The target was an AraC family transcriptional regulator from Paraflavitalea, possibly just one domain of it. The binding site combined the loop at its N-terminus with neighboring helices, and the binder was an antibody Fv.

Target sequence: MKEVSTLSHQDLEKVLEAARIIENNLKYHYRIPELAEKLLINKNKLKEDFKTAFGIGPYAFLLQKRLEKAKILLMADVNIRSIALSLGFVGYHAETNFIKFFKKNMHQPPAAWRRDQLKNGRIEEANKQSA

Starting Fv: VH: DVQLQESGPSLVKPSQTLSLTCSVTGDSVTSPLWSWIRKFPGNRLEYMGYVLGGGNTYYNPSLKSRISITRDTSKNQYYLDLNSVTTEDTATYYCANILKNYWGQGTLVTVSA VL: DIVLTQSPATLSVTPGNSVSLSCRASQSVSTYLHWYQQKSHESPRLLIKAASTLMSGIPSRFSGSGSGTDFTLSINSVETEDFGMYFCQQSNDQLLTFGGGTKLEIK

The predicted pose of the binder on its target:
Amino acid sequence: MKEVSTLSHQDLEKVLEAARIIENNLKYHYRIPELAEKLLINKNKLKEDFKTAFGIGPYAFLLQKRLEKAKILLMADVNIRSIALSLGFVGYHAETNFIKFFKKNMHQPPAAWRRDQLKNGRIEEANKQSA
Amino acid sequence: DVQLQESGPSLVKPSQTLSLTCSVTGDSVTSPLWSWIRKFPGNRLEYMGYVLGGGNTYYNPSLKSRISITRDTSKNQYYLDLNSVTTEDTATYYCANILKNYWGQGTLVTVSA
Amino acid sequence: DIVLTQSPATLSVTPGNSVSLSCRASQSVSTYLHWYQQKSHESPRLLIKAASTLMSGIPSRFSGSGSGTDFTLSINSVETEDFGMYFCQQSNDQLLTFGGGTKLEIK
Repeated sequence: MKEVSTLSHQDLEKVLEAARIIENNLKYHYRIPELAEKLLINKNKLKEDFKTAFGIGPYAFLLQKRLEKAKILLMADVNIRSIALSLGFVGYHAETNFIKFFKKNMHQPPAAWRRDQLKNGRIEEANKQSA
Repeated sequence: DVQLQESGPSLVKPSQTLSLTCSVTGDSVTSPLWSWIRKFPGNRLEYMGYVLGGGNTYYNPSLKSRISITRDTSKNQYYLDLNSVTTEDTATYYCANILKNYWGQGTLVTVSA
Repeated sequence: DIVLTQSPATLSVTPGNSVSLSCRASQSVSTYLHWYQQKSHESPRLLIKAASTLMSGIPSRFSGSGSGTDFTLSINSVETEDFGMYFCQQSNDQLLTFGGGTKLEIK
């Protein structure tokens, strides 16, 4: 395991700003050259620095943030199609593609996952009351 | 909405390992950058090092042979281990994220026989 | 290491007067110099980022200036809540360093 020997705080600030740009618009897939231009940094350096800082690349980061937001929206009882569109799944197959994405990452469909979370919530409330 | 809370022993004997935990709520330790900073008696602040969300580390060269900073993403915590402590390691220890301006409240650790 | 020298070590002031605190770096840190306030039993609070950028929620009586090696934190019309320690910190290097602090106390 090697220490990070050449990554400056300014480099980390640019990587953090790239992450903020992605998080502020989960609907859009920023490509690495586009992010690098916005941040006035070499695209290969941004790619390397982002992976060093986060352990994953910018696209994987976007997908991770989309998944996190999807869980929040599911618990808020937002309908599946609306979730899909808000997270950048577009076109006639937007809902189906979102379901595939969610299932691949969570190992169950969104509706089933939501039911399991609500069931777990009722169990936890009953346990708190049985003290 | 983001809180950092230090925990661990307030008293450690010389030659032992000082081990502290920072519990993070409201943000993920998978984001960069999670630091330990200490304030000695007499108000001198020292940057000890950091761990990135991916697990890579940087350590103050003066501590490099004794320090380890790690994280546990499932618990959303990161840790300080400082080996072979002496009374000169007595300080208030802060967990912090300098890039996002998050600070814990600090914990005083006294190293005494 | 980049050494930051703060002066004066202690500054006594009557509320309502204005003060300036100095931070001098042993080599250029460009504008990567930040100012913190720390009151007793509290964590450091970031006042000024990057020499002159006032942080959200910090009163406008605080301001920062400088670049390179010489930096100033100014407090216009000091209020009683402003007493405490003030630290500068540089981020030009991978190893962050802090100044020794200036104690602002009531005269």

Nothing was measured in a lab: every structure and outcome here was a computer prediction. Each candidate was built on, and compared with, the best design so far, called the reference. Binder residues carry a VH or VL label, numbered sequentially along each chain rather than by an antibody scheme. Unlabeled residues are the target's.

## Candidate 1

When VH Y59K/L99F was introduced, the predicted complex was weaker. VH Leu99 in CDR-H3 had rested against Leu12, Glu13 and Leu16, while VH Tyr59 only grazed Glu3. A rigid phenyl ring may have fitted that helix poorly, but no reliable pose emerged to check.

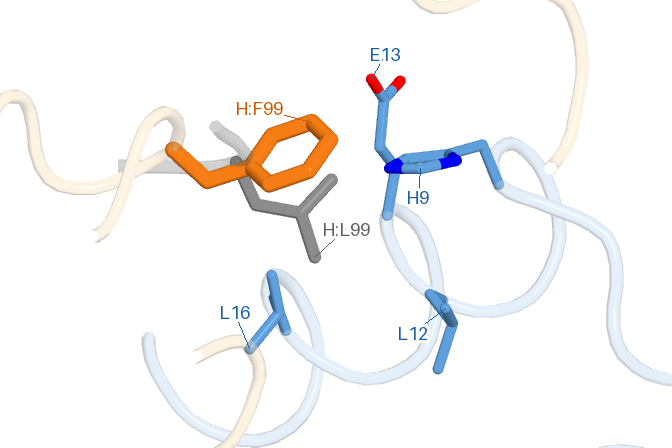
VH L99F near His9, Leu12, Glu13 and Leu16, with the old side chain gray, the new one orange and target residues blue. Dashes in these pictures mark polar contacts in a single prediction; some don't hold up in repeat predictions, and the text doesn't count them.

## Candidate 2

The prediction for VH G53D with VL L96V placed it below the reference. VH Gly53 in CDR-H2 had made a backbone hydrogen bond with Ala53, and VL Leu96 in CDR-L3 had leaned on His9. The new pose was uncertain, and either change could have been responsible.

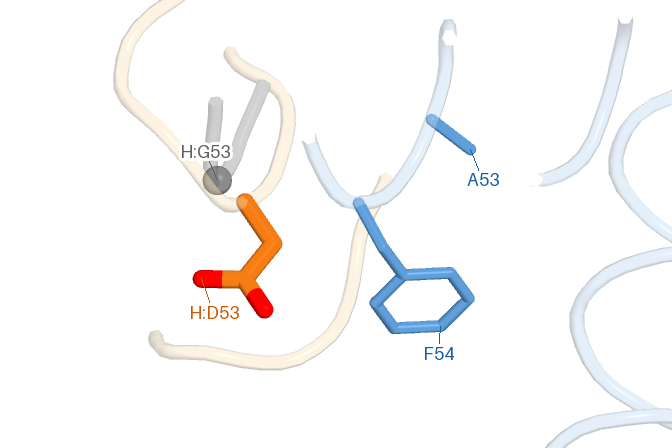
VH G53D beside Ala53 and Phe54.

## Candidate 3

Taken together, VH T57V and VL Q94R appeared to favor predicted binding strongly. VH Thr57 in CDR-H2 had hydrogen-bonded to Val4, backbone to backbone. VH Val57 paired with Glu3 and Ser5 instead and lay against Lys2.

In CDR-L3, VL Gln94 had bonded to the Val4 backbone and touched Ser5. The longer VL Arg94 bonded to the Ser5 backbone and ran along Thr6 and Leu7, while its own backbone bonded to His9. VH Gly54 lost its bond to Ala53, but the broader hold on the N-terminal loop probably outweighed that. The pair became the reference.

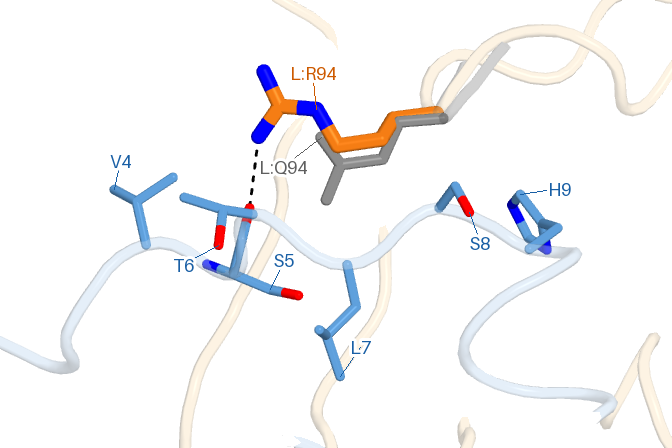
VL Q94R along the target segment from Val4 to His9.

## Candidate 4

With VH G53D introduced alone, the predicted complex was far weaker, and no dependable pose remained. Glycine allows backbone angles that other residues resist, so in this background aspartate may have disturbed the turn that bonded to Ala53.

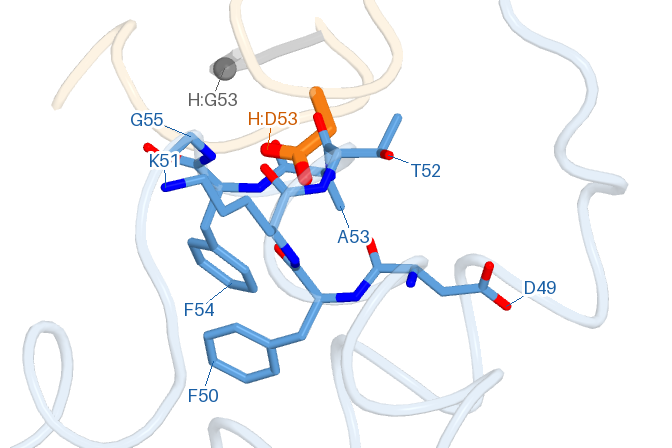
VH G53D laid onto the earlier design's pose, near Thr52, Ala53, Phe54 and Gly55.

## Candidate 5

VL D93S was computed to be about level with the reference. Both aspartate and serine merely brushed His9, which suggested that the charge at this CDR-L3 position mattered little. The change was not kept.

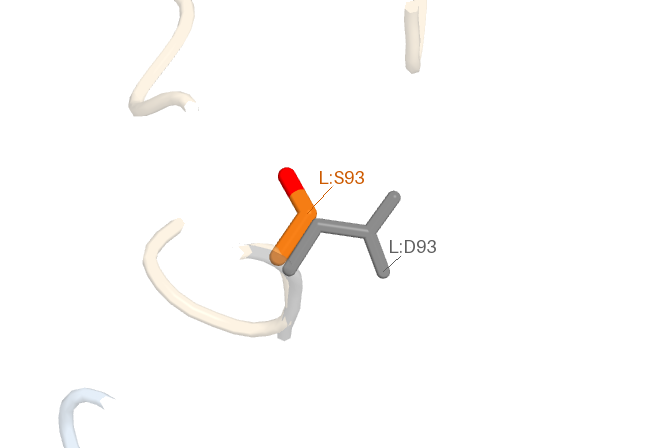
VL D93S, with no target residue close enough to draw.

## Candidate 6

VH V57P with VL Y32R appeared to disfavor binding in the model. Proline has no backbone NH to donate, and VH Pro57 lost valine's pairing with Glu3 and Ser5, a plausible cause. VL Arg32 in CDR-L1 stayed against Gln10, as tyrosine had. A salt bridge from VL Lys49 to Glu13 also disappeared.

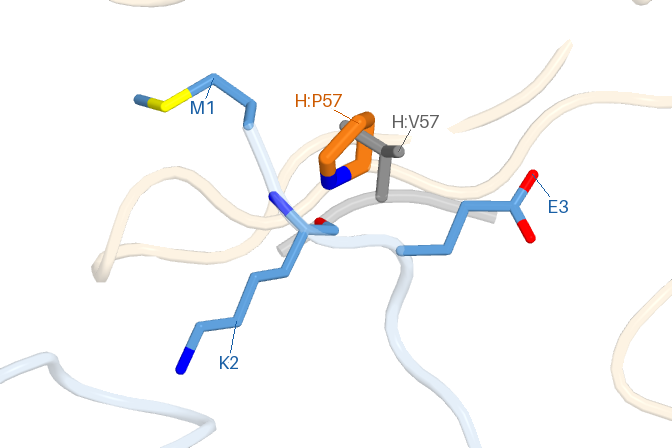
VH V57P beside Met1, Lys2 and Glu3.

## Candidate 7

When VH L33A/Y58F and VL N92L went in, the predicted complex was tighter. None of these positions made more than a glancing contact, before or after. The gains came nearby: VH Tyr50 settled against Leu12 and bonded to the Leu7 backbone, and VH Gly54 regained its bond to Ala53.

The small VH Ala33 in CDR-H1 may have made room, though no change was tested alone. All three entered the reference, despite losing the bridge from VL Lys49 to Glu13.

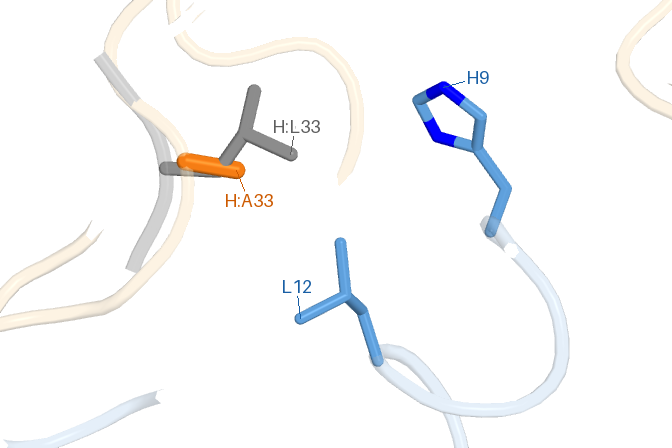
VH L33A near His9 and Leu12.

## Candidate 8

The prediction put VL Y32M/L92F roughly even with the reference. VL Met32 lay against Gln10 as tyrosine had, and VL Phe92 stayed as peripheral as leucine. VL Ser91 lost its bond to Gln10, while VH Leu99 replaced VL Leu96 against His9, perhaps evening things out. Neither change was kept.

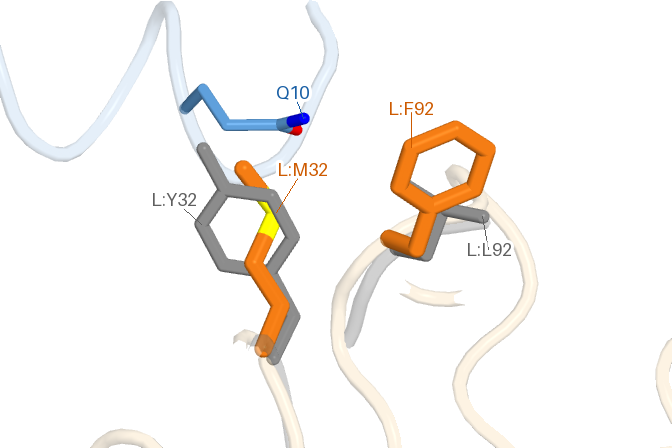
VL Y32M/L92F around Gln10.

## Candidate 9

As a pair, VH L52F/N56Q appeared to disfavor predicted binding heavily. In CDR-H2, VH Leu52 had nestled among Leu12, Thr52 and Ala53. Phenylalanine left Ala53 and reached toward Ser5 and Leu7, while VH Gln56 kept Glu3 but traded Ser5 for Thr52. VH Tyr50 lost Ser5 and Leu12, so the larger side chains may have crowded out a useful neighbor.

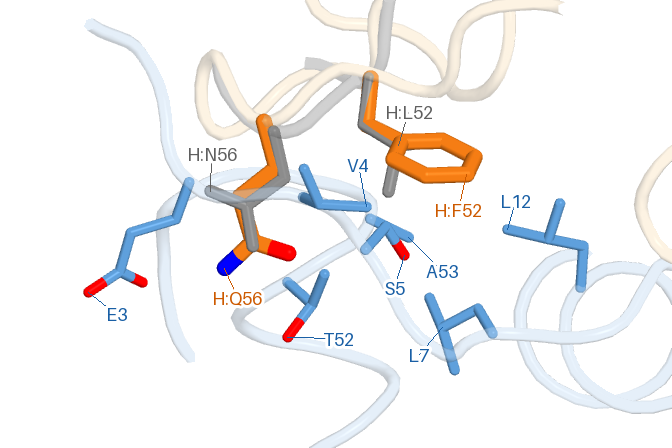
VH L52F/N56Q among Glu3, Ser5, Leu7, Leu12, Thr52 and Ala53.

## Candidate 10

With VH L52Q and VL L96V, the modelled complex was much weaker. VH Gln52 bonded to the Leu7 and Thr52 backbones but gave up leucine's nonpolar contact with Leu12 and Ala53. VL Val96 still touched His9. VH Tyr50 again lost Ser5, suggesting that leucine's shape at VH 52 helped keep the surrounding contacts in place.

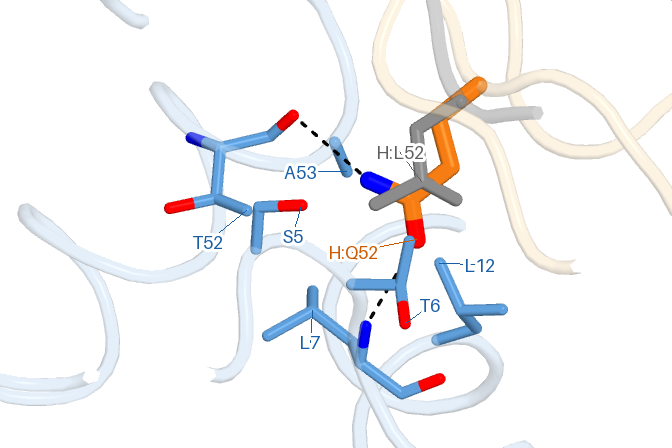
VH L52Q near Thr6, Leu7, Leu12, Thr52 and Ala53.

## Candidate 11

VL S91M/L96F was predicted to fall far below the reference. VL Met91 touched His9 but lacked serine's backbone bond to Gln10, and VL Phe96 lost leucine's steady contact with His9. VH Tyr50 also let go of Leu7 and Leu12. Extra bulk in CDR-L3 may have nudged the target out of place.

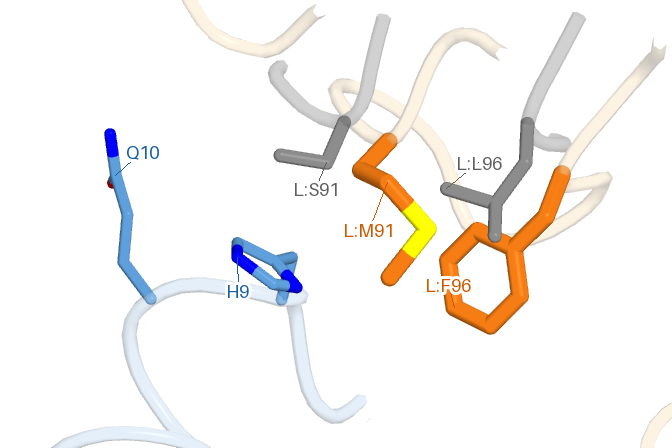
VL S91M/L96F beside His9 and Gln10.

## Candidate 12

Together, VH G54N and VL L96F appeared very unfavorable for predicted binding. The old residues had supplied a backbone bond to Ala53 and contact with His9, respectively. With no trustworthy pose the cause stayed open, though VL Phe96 had now featured in both this setback and the previous one.

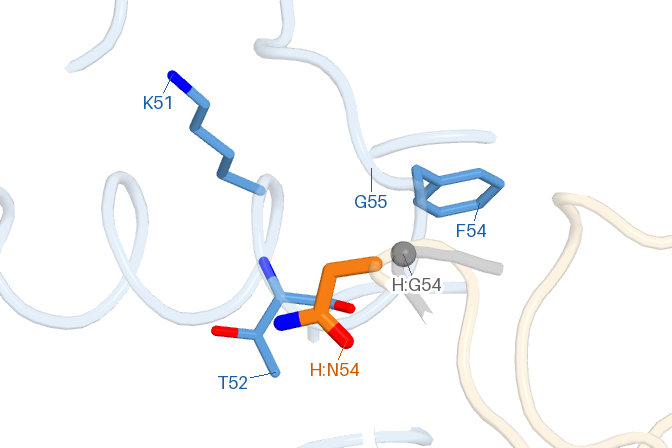
VH G54N near Lys51, Thr52, Phe54 and Gly55.

## Candidate 13

When VH T30R/G55V/L99R was introduced, the predicted complex was far weaker and its pose unresolved. VH Thr30 had only skimmed Ala53 and Phe54, and VH Gly55 had skimmed Lys2. VH Leu99 was the likeliest loss, since arginine would bring a charge against nonpolar Leu12 and Leu16, even with Glu13 nearby.

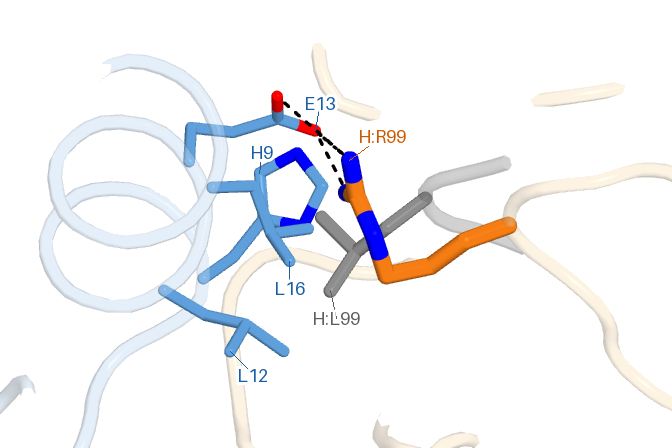
VH L99R facing His9, Leu12, Glu13 and Leu16.

## Candidate 14

The prediction for VH G53D, alone on the current reference, placed it above that design. VH Asp53 kept glycine's backbone bond to Ala53 and added contact with Phe54. VH Thr30 in CDR-H1 now lay against Phe54 and Glu23, hydrogen-bonding to the latter. The change was carried forward.

The same substitution had fared badly in candidate 4, so glycine was not a fixed requirement. The intervening VH L33A/Y58F and VL N92L evidently altered what the loop could accept, although the contacts did not show how.

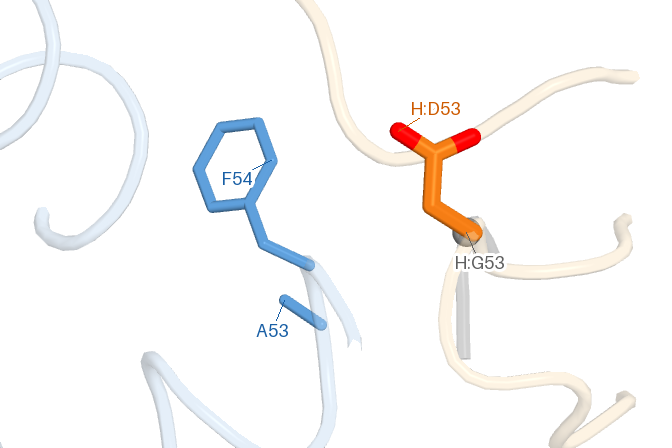
VH G53D next to Ala53 and Phe54.

## Candidate 15

In combination, VH P32G/V57T appeared to set predicted binding back sharply. VH Pro32 in CDR-H1 had sat against Ala53 and Phe54, whereas glycine barely reached Leu16. VH Thr57 kept none of valine's hold on the N-terminal loop. The pose shifted, pulling VH Thr30 off Glu23 and Phe54 and leaving VH Asp53 near the like-charged Glu23. Losing proline's rigidity may have contributed, but the changes were not separated.

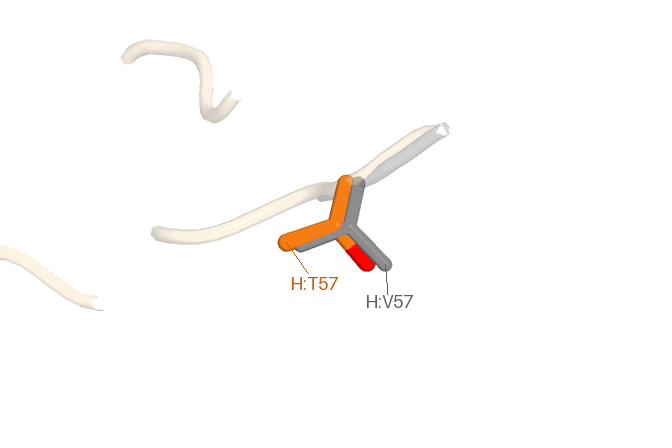
VH V57T with the old binder laid onto the new pose, and no target residue close enough to draw.

## Candidate 16

With VH N56D alone, the predicted complex was far weaker and had no convincing pose. VH Asn56 had rested against Glu3 and Ser5. Aspartate is almost the same shape, so repulsion from Glu3 was a likely explanation.

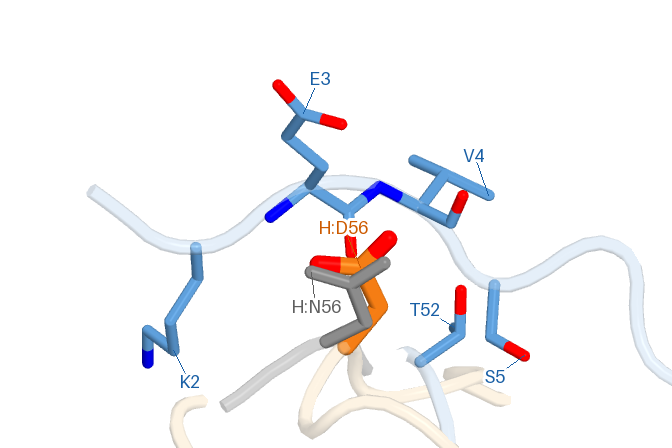
VH N56D laid onto the earlier design's pose, near Lys2, Glu3, Val4, Ser5 and Thr52.

## What the target wanted

Candidate 14 was the best design overall, predicted to bind far better than the start and with a confidently modelled interface. It carried VH L33A/G53D/T57V/Y58F and VL N92L/Q94R.

Final Fv: VH: DVQLQESGPSLVKPSQTLSLTCSVTGDSVTSPAWSWIRKFPGNRLEYMGYVLDGGNVFYNPSLKSRISITRDTSKNQYYLDLNSVTTEDTATYYCANILKNYWGQGTLVTVSA VL: DIVLTQSPATLSVTPGNSVSLSCRASQSVSTYLHWYQQKSHESPRLLIKAASTLMSGIPSRFSGSGSGTDFTLSINSVETEDFGMYFCQQSLDRLLTFGGGTKLEIK

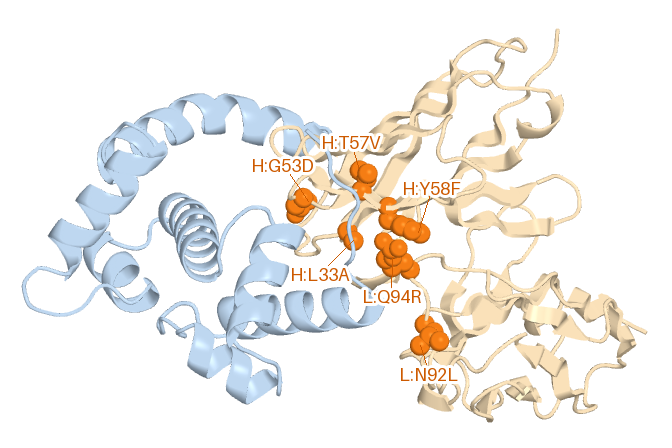
The final complex, with the target pale blue, the binder pale orange and side chains that differ from the start as orange spheres.

The predictions favored holding the target's N-terminal loop largely by its backbone. That meant valine at VH 57, with its NH available, and a long arginine at VL 94, supported by VH Tyr50 and a neutral asparagine at VH 56.

On the helices, they favored medium-sized nonpolar side chains: leucines at VH 52 and VH 99 around Leu12, and VH Pro32 against Ala53 and Phe54. VH Asp53 and VH Gly54 bonded to the Ala53 backbone, and the small, polar VH Thr30 reached Glu23 and Lys65. Aspartate at VH 53 helped only once VH Ala33, VH Phe58 and VL Leu92 were present. VL 32, 92 and 93 seemed more tolerant.

The clearest thing to avoid was a negative charge at VH 56, beside Glu3. With less certainty, because the changes came in groups, the predictions also disfavored proline at VH 57, glycine at VH 32, aromatic or polar replacements for the leucines at VH 52 and 99, and extra bulk at VL 91 and 96.